# Minibinder mutations against a Veillonella MmcQ family protein

Target, an MmcQ family protein from Veillonella: MKRNDLRTEPMEIVNLKCEPDLISTLIRESGIYPAYHMNKQHWISVDIEGYEDIEKFKMLVDMSYRLVGHK

Starting minibinder: SELYEKIKAFLDFSEKNSEKLIEDANIYRIELLYLIKNARSEEEIEKAFDNFEKFASSFGENFPDEIKNIDESGFFDYLDYQLSLVEKLLKKLQ

Co-folded model of the target and the binder:
Amino acid sequence: MKRNDLRTEPMEIVNLKCEPDLISTLIRESGIYPAYHMNKQHWISVDIEGYEDIEKFKMLVDMSYRLVGHK
Amino acid sequence: SELYEKIKAFLDFSEKNSEKLIEDANIYRIELLYLIKNARSEEEIEKAFDNFEKFASSFGENFPDEIKNIDESGFFDYLDYQLSLVEKLLKKLQ
């Protein structure tokens, strides 16, 4: 997603699948938002330039990989 | 910009007509990110990008007829945007 059309700030995002129980906590962090154009009960959007915790981002990718059908 | 508008139009149309198209694109992106994060060689990275290119090819072939009246360039712009995101994420994941 490119800048400015749907937000007041420029943002590029990636959608990751997420455990439903974690979503309300995760979207409180700067750089993690309710899913854009995806089911908000199962997905989150992460600002790829703004989210600075790379180790947590890697863990979110691992979680997403498991949830889309991998173990 | 014109690219952004095309991507937005594709996403808006797909959300209204088929959530599965957007979901599948995001699933393939997750699989690509995982492979890049765990890649131990340039060969494994190249295989990950090859998988994404195969998805892009097959995605166009499986485009439902009711979606073909949108600007198909918006779909290809969306895939190019996804690839550019993966290139940015490569720095973060390696």

All structures and binding outcomes here were predicted by computation, and none was measured.

## Tyr4→Phe/Ile22→Leu/Glu31→Pro

In the starting design, the first incumbent, Glu31 on helix 2 lay against target Tyr65 and hydrogen-bonded to target His70. Ile22 grazed target His37 and Met38, and Tyr4 had no stable contact. The predicted effect on binding was strongly unfavorable. No reliable complex emerged, perhaps because proline disrupts helical backbone hydrogen bonding.

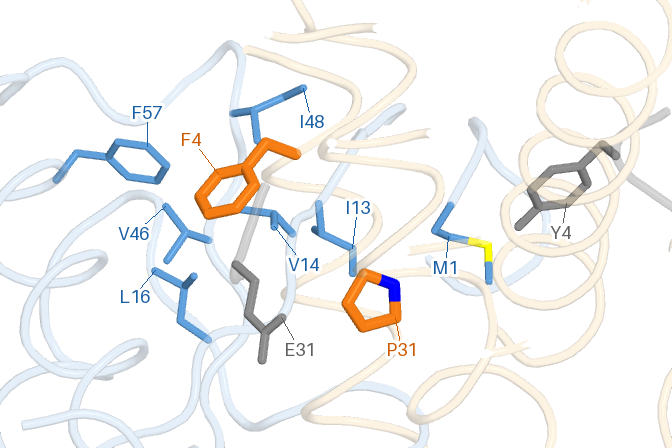
Glu31→Pro and Tyr4→Phe overlaid on the earlier pose with target Met1, Val14, Leu16 and Phe57, showing old side chains in gray, new ones in orange and target residues in blue. Dashes in these pictures mark polar contacts in a single prediction; the description keeps to bonds found in a majority of the models.

## Tyr34→Ile/Lys92→Ile

Binder Tyr34 rested on target Tyr65, while Lys92 on helix 5 touched target Ile48 and Ile54 and hydrogen-bonded to the backbone of Ile48 and Tyr51. This mutant was predicted to bind far more loosely than the incumbent. Its placement was uncertain, but isoleucine could supply neither tyrosine's broad ring nor lysine's hydrogen bonds.

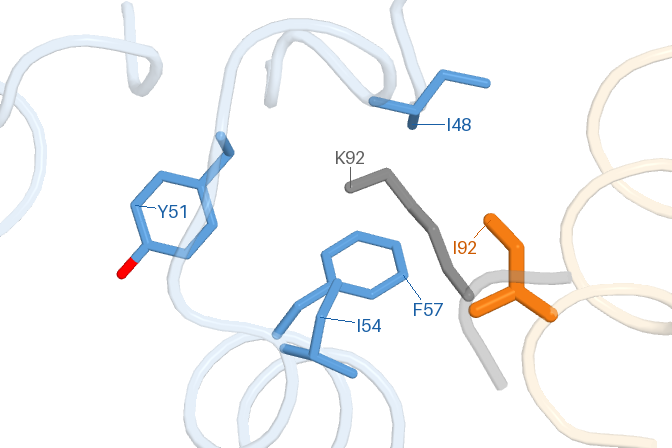
Lys92→Ile with target Ile48, Tyr51, Ile54 and Phe57.

## Arg29→Phe/Arg40→Lys/Asp65→Glu

Of these binder residues, only Arg29 consistently touched the target, at strand residue Val14. The computed consequence for complex formation was a large gain, and the mutant became the incumbent. Phe29 kept that contact, while Lys40 and Glu65 stayed off the interface. Binder Tyr4 gained target Pro10 and Glu12, although Lys88 and Lys92 each lost a polar contact. Removing charge beside nonpolar Val14 may have helped, but that mutation was not isolated.

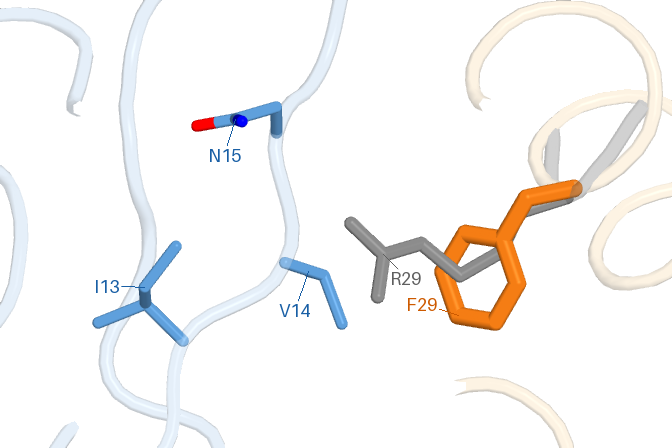
Arg29→Phe with target Ile13, Val14 and Asn15.

## Asn26→Arg/Leu85→Phe/Lys88→Ile

Binder Asn26 sat against target Trp43. Leu85 touched target Glu12 and Ile48, and Lys88 touched Ile48 while forming a salt bridge with Glu12. Following these mutations, predicted binding was greatly reduced. The binder shifted: Arg26 reached the backbone of target Asn15, Phe85 and Ile88 disengaged, and helix 1 lost contacts. Added bulk and the missing salt bridge were both plausible causes.

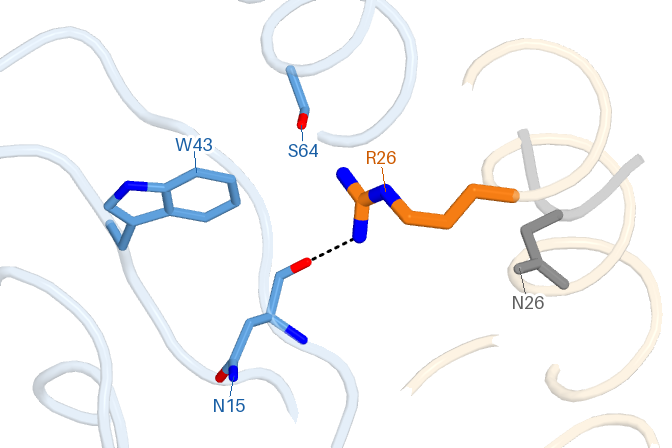
Asn26→Arg with target Asn15, Trp43 and Ser64, the old binder overlaid on the new pose.

## Asp24→Glu/Lys37→Arg/Tyr81→Ala

Binder Lys37 lay across target Lys58 and Val61 and paired with Asp62. Tyr81 touched target Glu12, and Asp24 had no stable contact. The modelled effect on binding was unfavorable. Arg37 kept the salt bridge but lost Val61 and brought its charge near target Lys58, suggesting repulsion. Binder Ala81 and Tyr4 both lacked the earlier contacts with target Glu12.

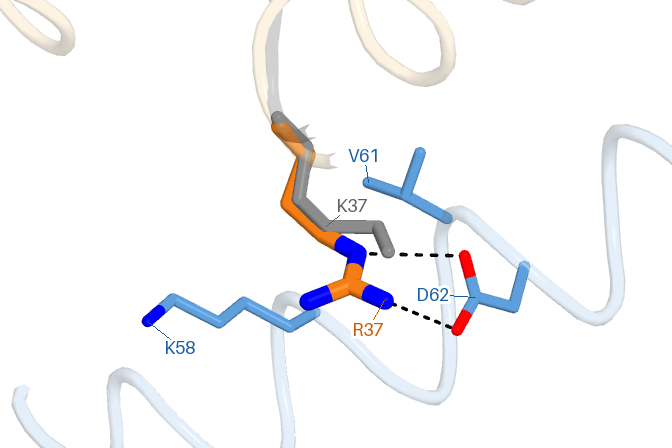
Lys37→Arg with target Lys58, Val61 and Asp62.

## Tyr4→Asn/Glu15→Val/Lys88→Arg

On helix 1, Tyr4 contacted target Pro10 and Glu12, and Glu15 hydrogen-bonded to target His37. Binder Lys88 paired with target Glu12. Predicted binding was about as tight as the incumbent's, so the incumbent stayed. Arg88 preserved the salt bridge and the contact with target Ile48. Asn4 disengaged and Val15 touched His37 without a hydrogen bond, suggesting that those lost interactions were dispensable here.

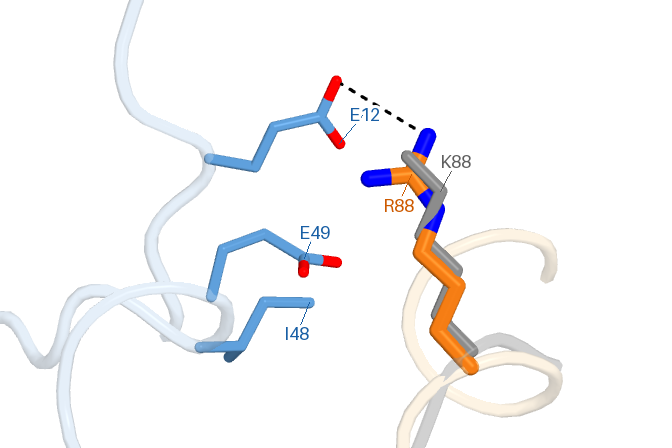
Lys88→Arg with target Glu12, Ile48 and Glu49.

## Asn26→Gln/Glu72→Phe

Binder Asn26 contacted target Trp43, while Glu72 lay outside the interface. The predicted result for complex formation was a loss. Gln26 kept Trp43, added target Met38 and hydrogen-bonded to the backbone of Asn15; Phe72 found no partner, and binder Tyr4 disengaged. The contacts did not clearly explain the outcome.

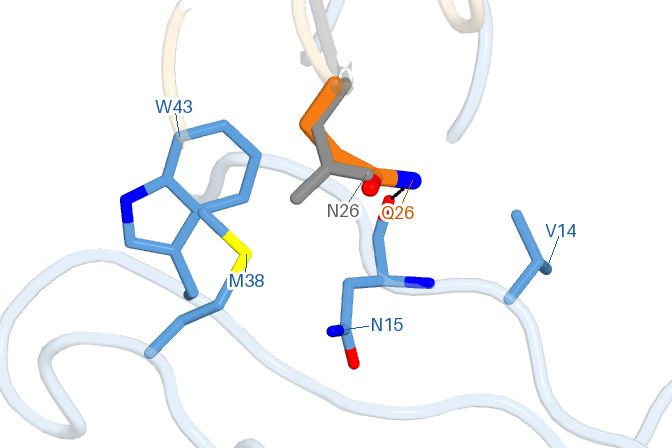
Asn26→Gln with target Val14, Asn15, Met38 and Trp43.

## Glu15→Ala/Lys37→Ala/Lys40→Arg

Binder Glu15 hydrogen-bonded to target His37, Lys37 paired with target Asp62, and loop residue Lys40 had no steady partner. With these mutations, binding was predicted to weaken. Ala15 still touched His37, Ala37 only brushed target Lys58, and Arg40 remained free. Since Val15 had been tolerated without the hydrogen bond, losing Lys37's salt bridge and packing seemed the likelier cause.

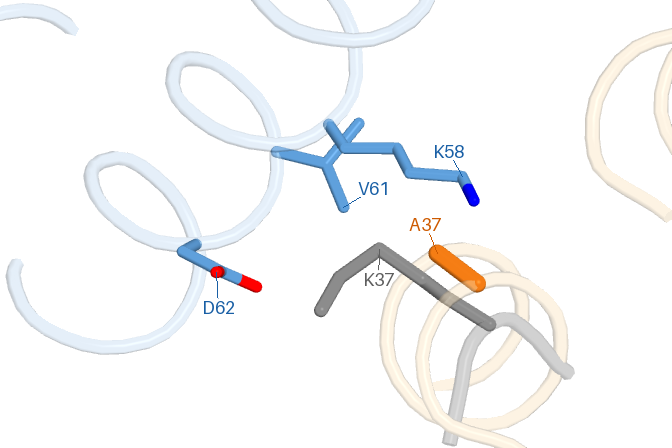
Lys37→Ala with target Lys58, Val61 and Asp62.

## Leu11→Ser/Ile30→Phe/Gln94→Trp

Binder Ile30 nestled among target Leu16, Trp43, Ser64, Tyr65 and Val68. Leu11 covered target Tyr36 and His37, and the terminal Gln94 was free. The computed effect on binding was unfavorable. Phe30 lost Trp43 and Tyr65 and Ser11 lost Tyr36, although Trp94 reached target Lys58. The rigid ring probably fitted this largely nonpolar site less well than isoleucine.

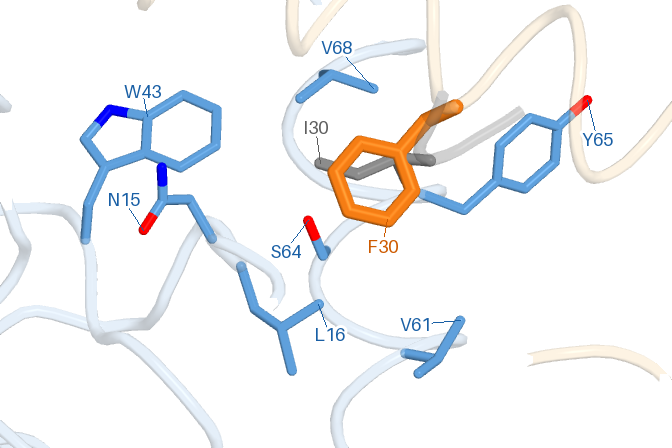
Ile30→Phe with target Leu16, Trp43, Ser64, Tyr65 and Val68.

## Glu15→Gly/Lys37→Ala/Glu72→Phe

Binder Glu15 engaged target His37, Lys37 engaged target Lys58, Val61 and Asp62, and Glu72 had no stable contact. The mutant was predicted to be looser than the incumbent. None of the replacements held a contact, and binder Tyr4 let go of the target. The missing salt bridge was again a suspect, as was glycine's tendency to destabilize helices.

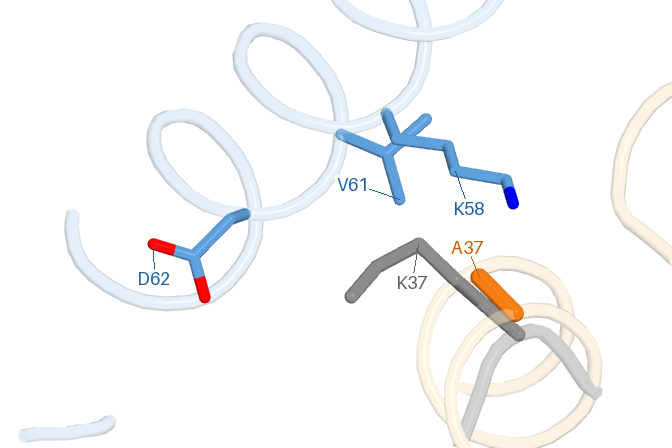
Lys37→Ala with target Lys58, Val61 and Asp62.

## Asp12→Tyr/Ile30→Phe/Leu85→Arg

Binder Asp12 hydrogen-bonded to target His37, Ile30 occupied the site by target Leu16 and Trp43, and Leu85 touched target Glu12 and Ile48. Complex formation suffered a large predicted loss. No dependable binding mode was found. Enlarging side chains on three helices, including a charged one beside nonpolar Ile48, may have prevented a close fit.

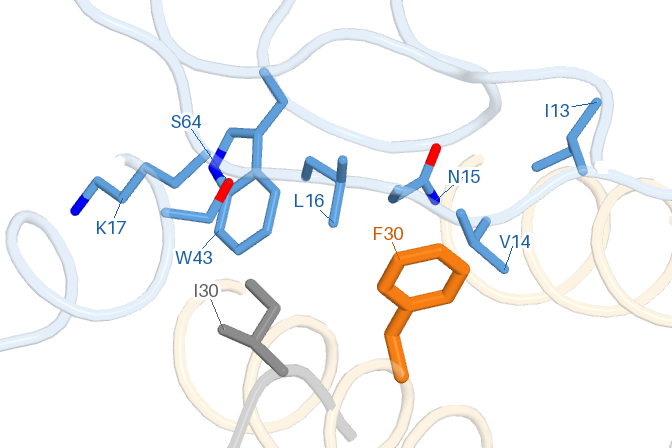
Ile30→Phe overlaid on the earlier pose with target Val14, Leu16, Trp43 and Ser64.

## Asp12→Glu/Glu31→Lys

Binder Asp12 and Glu31 hydrogen-bonded to target His37 and His70, respectively. Following these mutations, predicted binding was essentially unaltered, and the incumbent was retained. Both hydrogen bonds disappeared, though Lys31 still lay against target Tyr65. Neither bond appeared essential, even with the charge reversed at binder position 31.

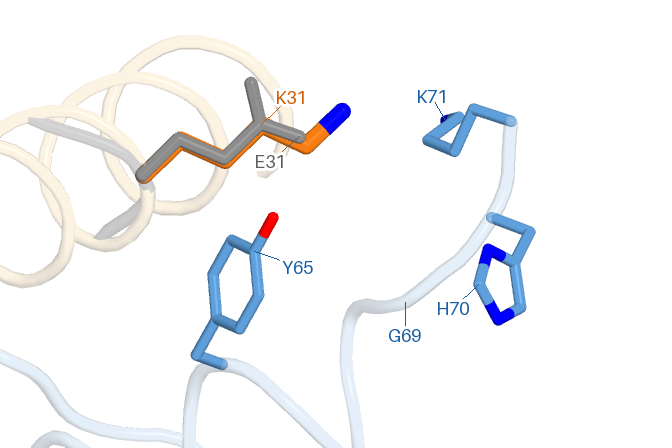
Glu31→Lys with target Tyr65, Gly69, His70 and Lys71.

## Glu23→Phe/Lys92→Val/Leu93→Glu

Binder Glu23 touched target Met38, Lys92 contacted target Ile54 and the Ile48 backbone, and Leu93 rested on target Phe57. The predicted effect on binding was highly unfavorable. The complex could not be modelled with confidence. Valine could not donate lysine's hydrogen bond, and glutamate probably suited the nonpolar Phe57 ring poorly.

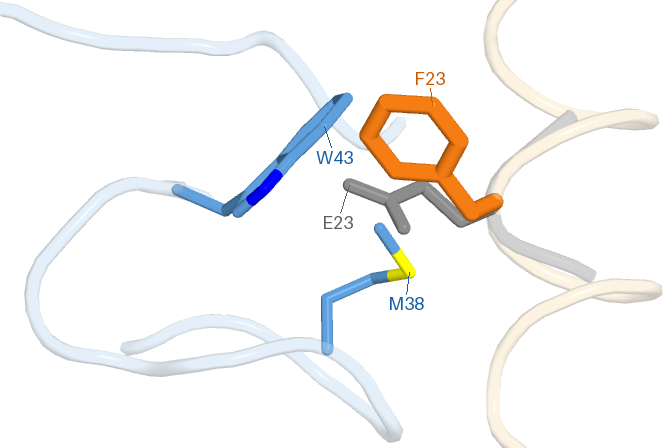
Glu23→Phe with target Met38 and Trp43.

## Glu15→Ile/Glu31→Arg/Leu33→Arg

Binder Glu15 and Glu31 hydrogen-bonded to target His37 and His70, and Leu33 lay against target Val61. Binding was predicted to be much looser than the incumbent's. No credible arrangement emerged. Because Val15 and Lys31 had been tolerated, the leading suspect was Arg33, which put a large charged group at a hydrophobic contact.

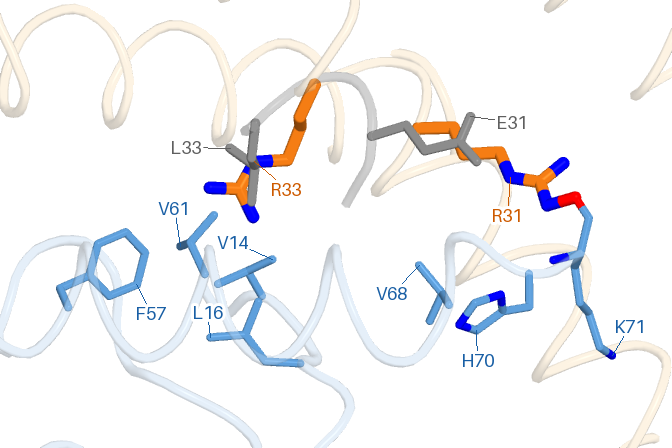
Glu31→Arg and Leu33→Arg with target Val14, Leu16, Phe57, Val61 and His70.

## Leu11→Glu/Glu23→Met/Val86→Arg

Binder Leu11 covered target Tyr36 and His37, Glu23 touched target Met38, and Val86 had no lasting target contact. The modelled consequence for complex formation was a large loss. The binder moved, leaving all three replacements and Tyr4 disengaged, while Lys92 gained contacts. As with Ser11, losing leucine's nonpolar surface may have loosened helix 1.

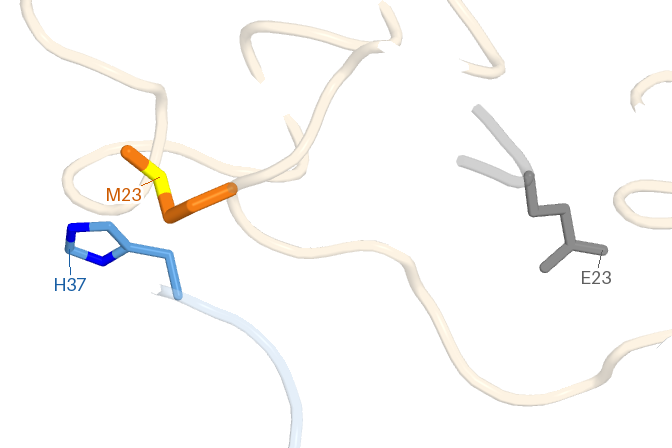
Glu23→Met with target His37, the old binder overlaid on the new pose.

## Ile22→Ala/Ile30→Lys/Tyr34→Phe

Binder Ile22 skimmed target Met38, Ile30 sat in the site around target Leu16 and Trp43, and Tyr34 leaned on target Tyr65. After these mutations, predicted binding fell sharply. The binder's placement was unresolved. Burying lysine's charge in that site was the most plausible cause, though the other mutations could have contributed.

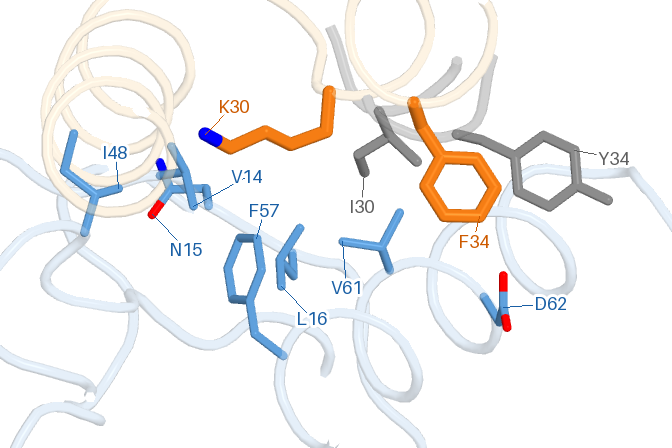
Ile30→Lys and Tyr34→Phe overlaid on the earlier pose with target Val14, Leu16, Phe57, Val61 and Asp62.

## Phe29→Gln/Phe59→Val/Phe75→Met

Binder Phe29 rested on target Val14, while Phe59 and Phe75 had no stable target contacts. The predicted effect on binding was favorable, making this mutant the incumbent. Gln29 only grazed target Val14 and Asn15, so a ring was apparently unnecessary there. Binder Asn26 gained target Met38 and a hydrogen bond to Asn15, while Tyr4 and Tyr81 lost target Glu12. Val59 and Met75 remained off the interface but may have adjusted the binder's own packing.

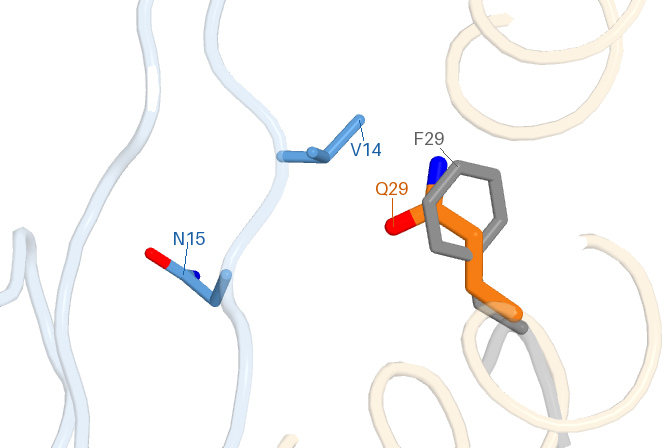
Phe29→Gln with target Val14 and Asn15.

## Lys8→Phe/Glu23→Arg

Binder Lys8 only brushed target Tyr36, and Glu23 touched target Met38. The mutant was predicted to bind more tightly and replaced the incumbent. Phe8 spread across target Met1, Lys2, Pro10 and Tyr36, Arg23 kept Met38, and binder Tyr4 regained target Glu12. The ring probably covered nonpolar surface that lysine had left open, although Arg23 may have shared the credit.

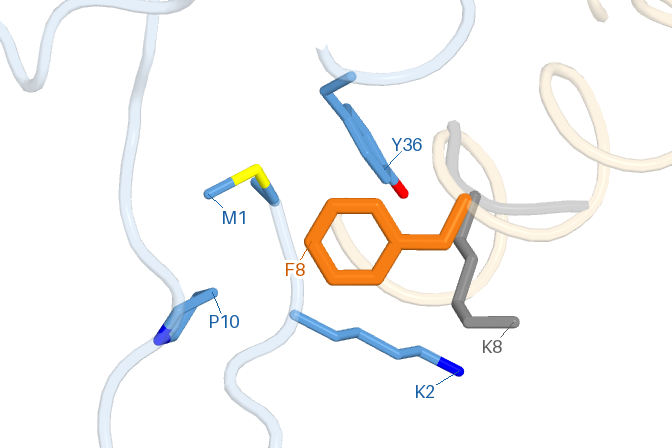
Lys8→Phe with target Met1, Lys2, Pro10 and Tyr36.

## The resulting design and the target's preferences

That mutant was the best overall, with a confidently modelled interface and far better predicted binding than the start. It carried Lys8→Phe/Glu23→Arg/Arg29→Gln/Arg40→Lys/Phe59→Val/Asp65→Glu/Phe75→Met.

Final sequence: SELYEKIFAFLDFSEKNSEKLIRDANIYQIELLYLIKNAKSEEEIEKAFDNFEKFASSVGENFPEEIKNIDESGMFDYLDYQLSLVEKLLKKLQ

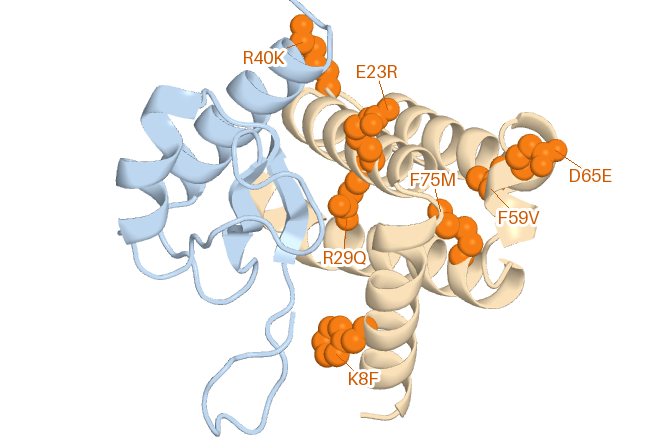
The whole final complex, with the target in pale blue, the binder in pale orange and side chains differing from the start as orange spheres.

The predictions favored nonpolar contacts along three binder helices, though every preference was inferred from combined mutations. On helix 2, Ile30 filled the site around target Leu16, Trp43 and Val68, Leu33 met target Val14 and Val61, and Tyr34 met target Tyr65. On helix 5, Leu85, Leu89 and Leu93 covered target Ile48 and Phe57. On helix 1, aromatic Phe8 and aliphatic Leu11 suited the loop surface around target Tyr36.

Among polar binder residues, the predictions favored compact Asn26 beside target Asn15 and Trp43, Lys37 opposite target Asp62, lysine or arginine at 88 opposite target Glu12, and Lys92 reaching the backbone of target Ile48. Hydrogen bonds from binder positions 4, 12, 15 and 31 appeared more expendable.

The changes to avoid, on these predictions, were charges at binder positions 11, 30, 33, 85 and 93, extra bulk at 26, 30 and 85, proline within helix 2, and removal of the positive side chains at 37, 88 and 92.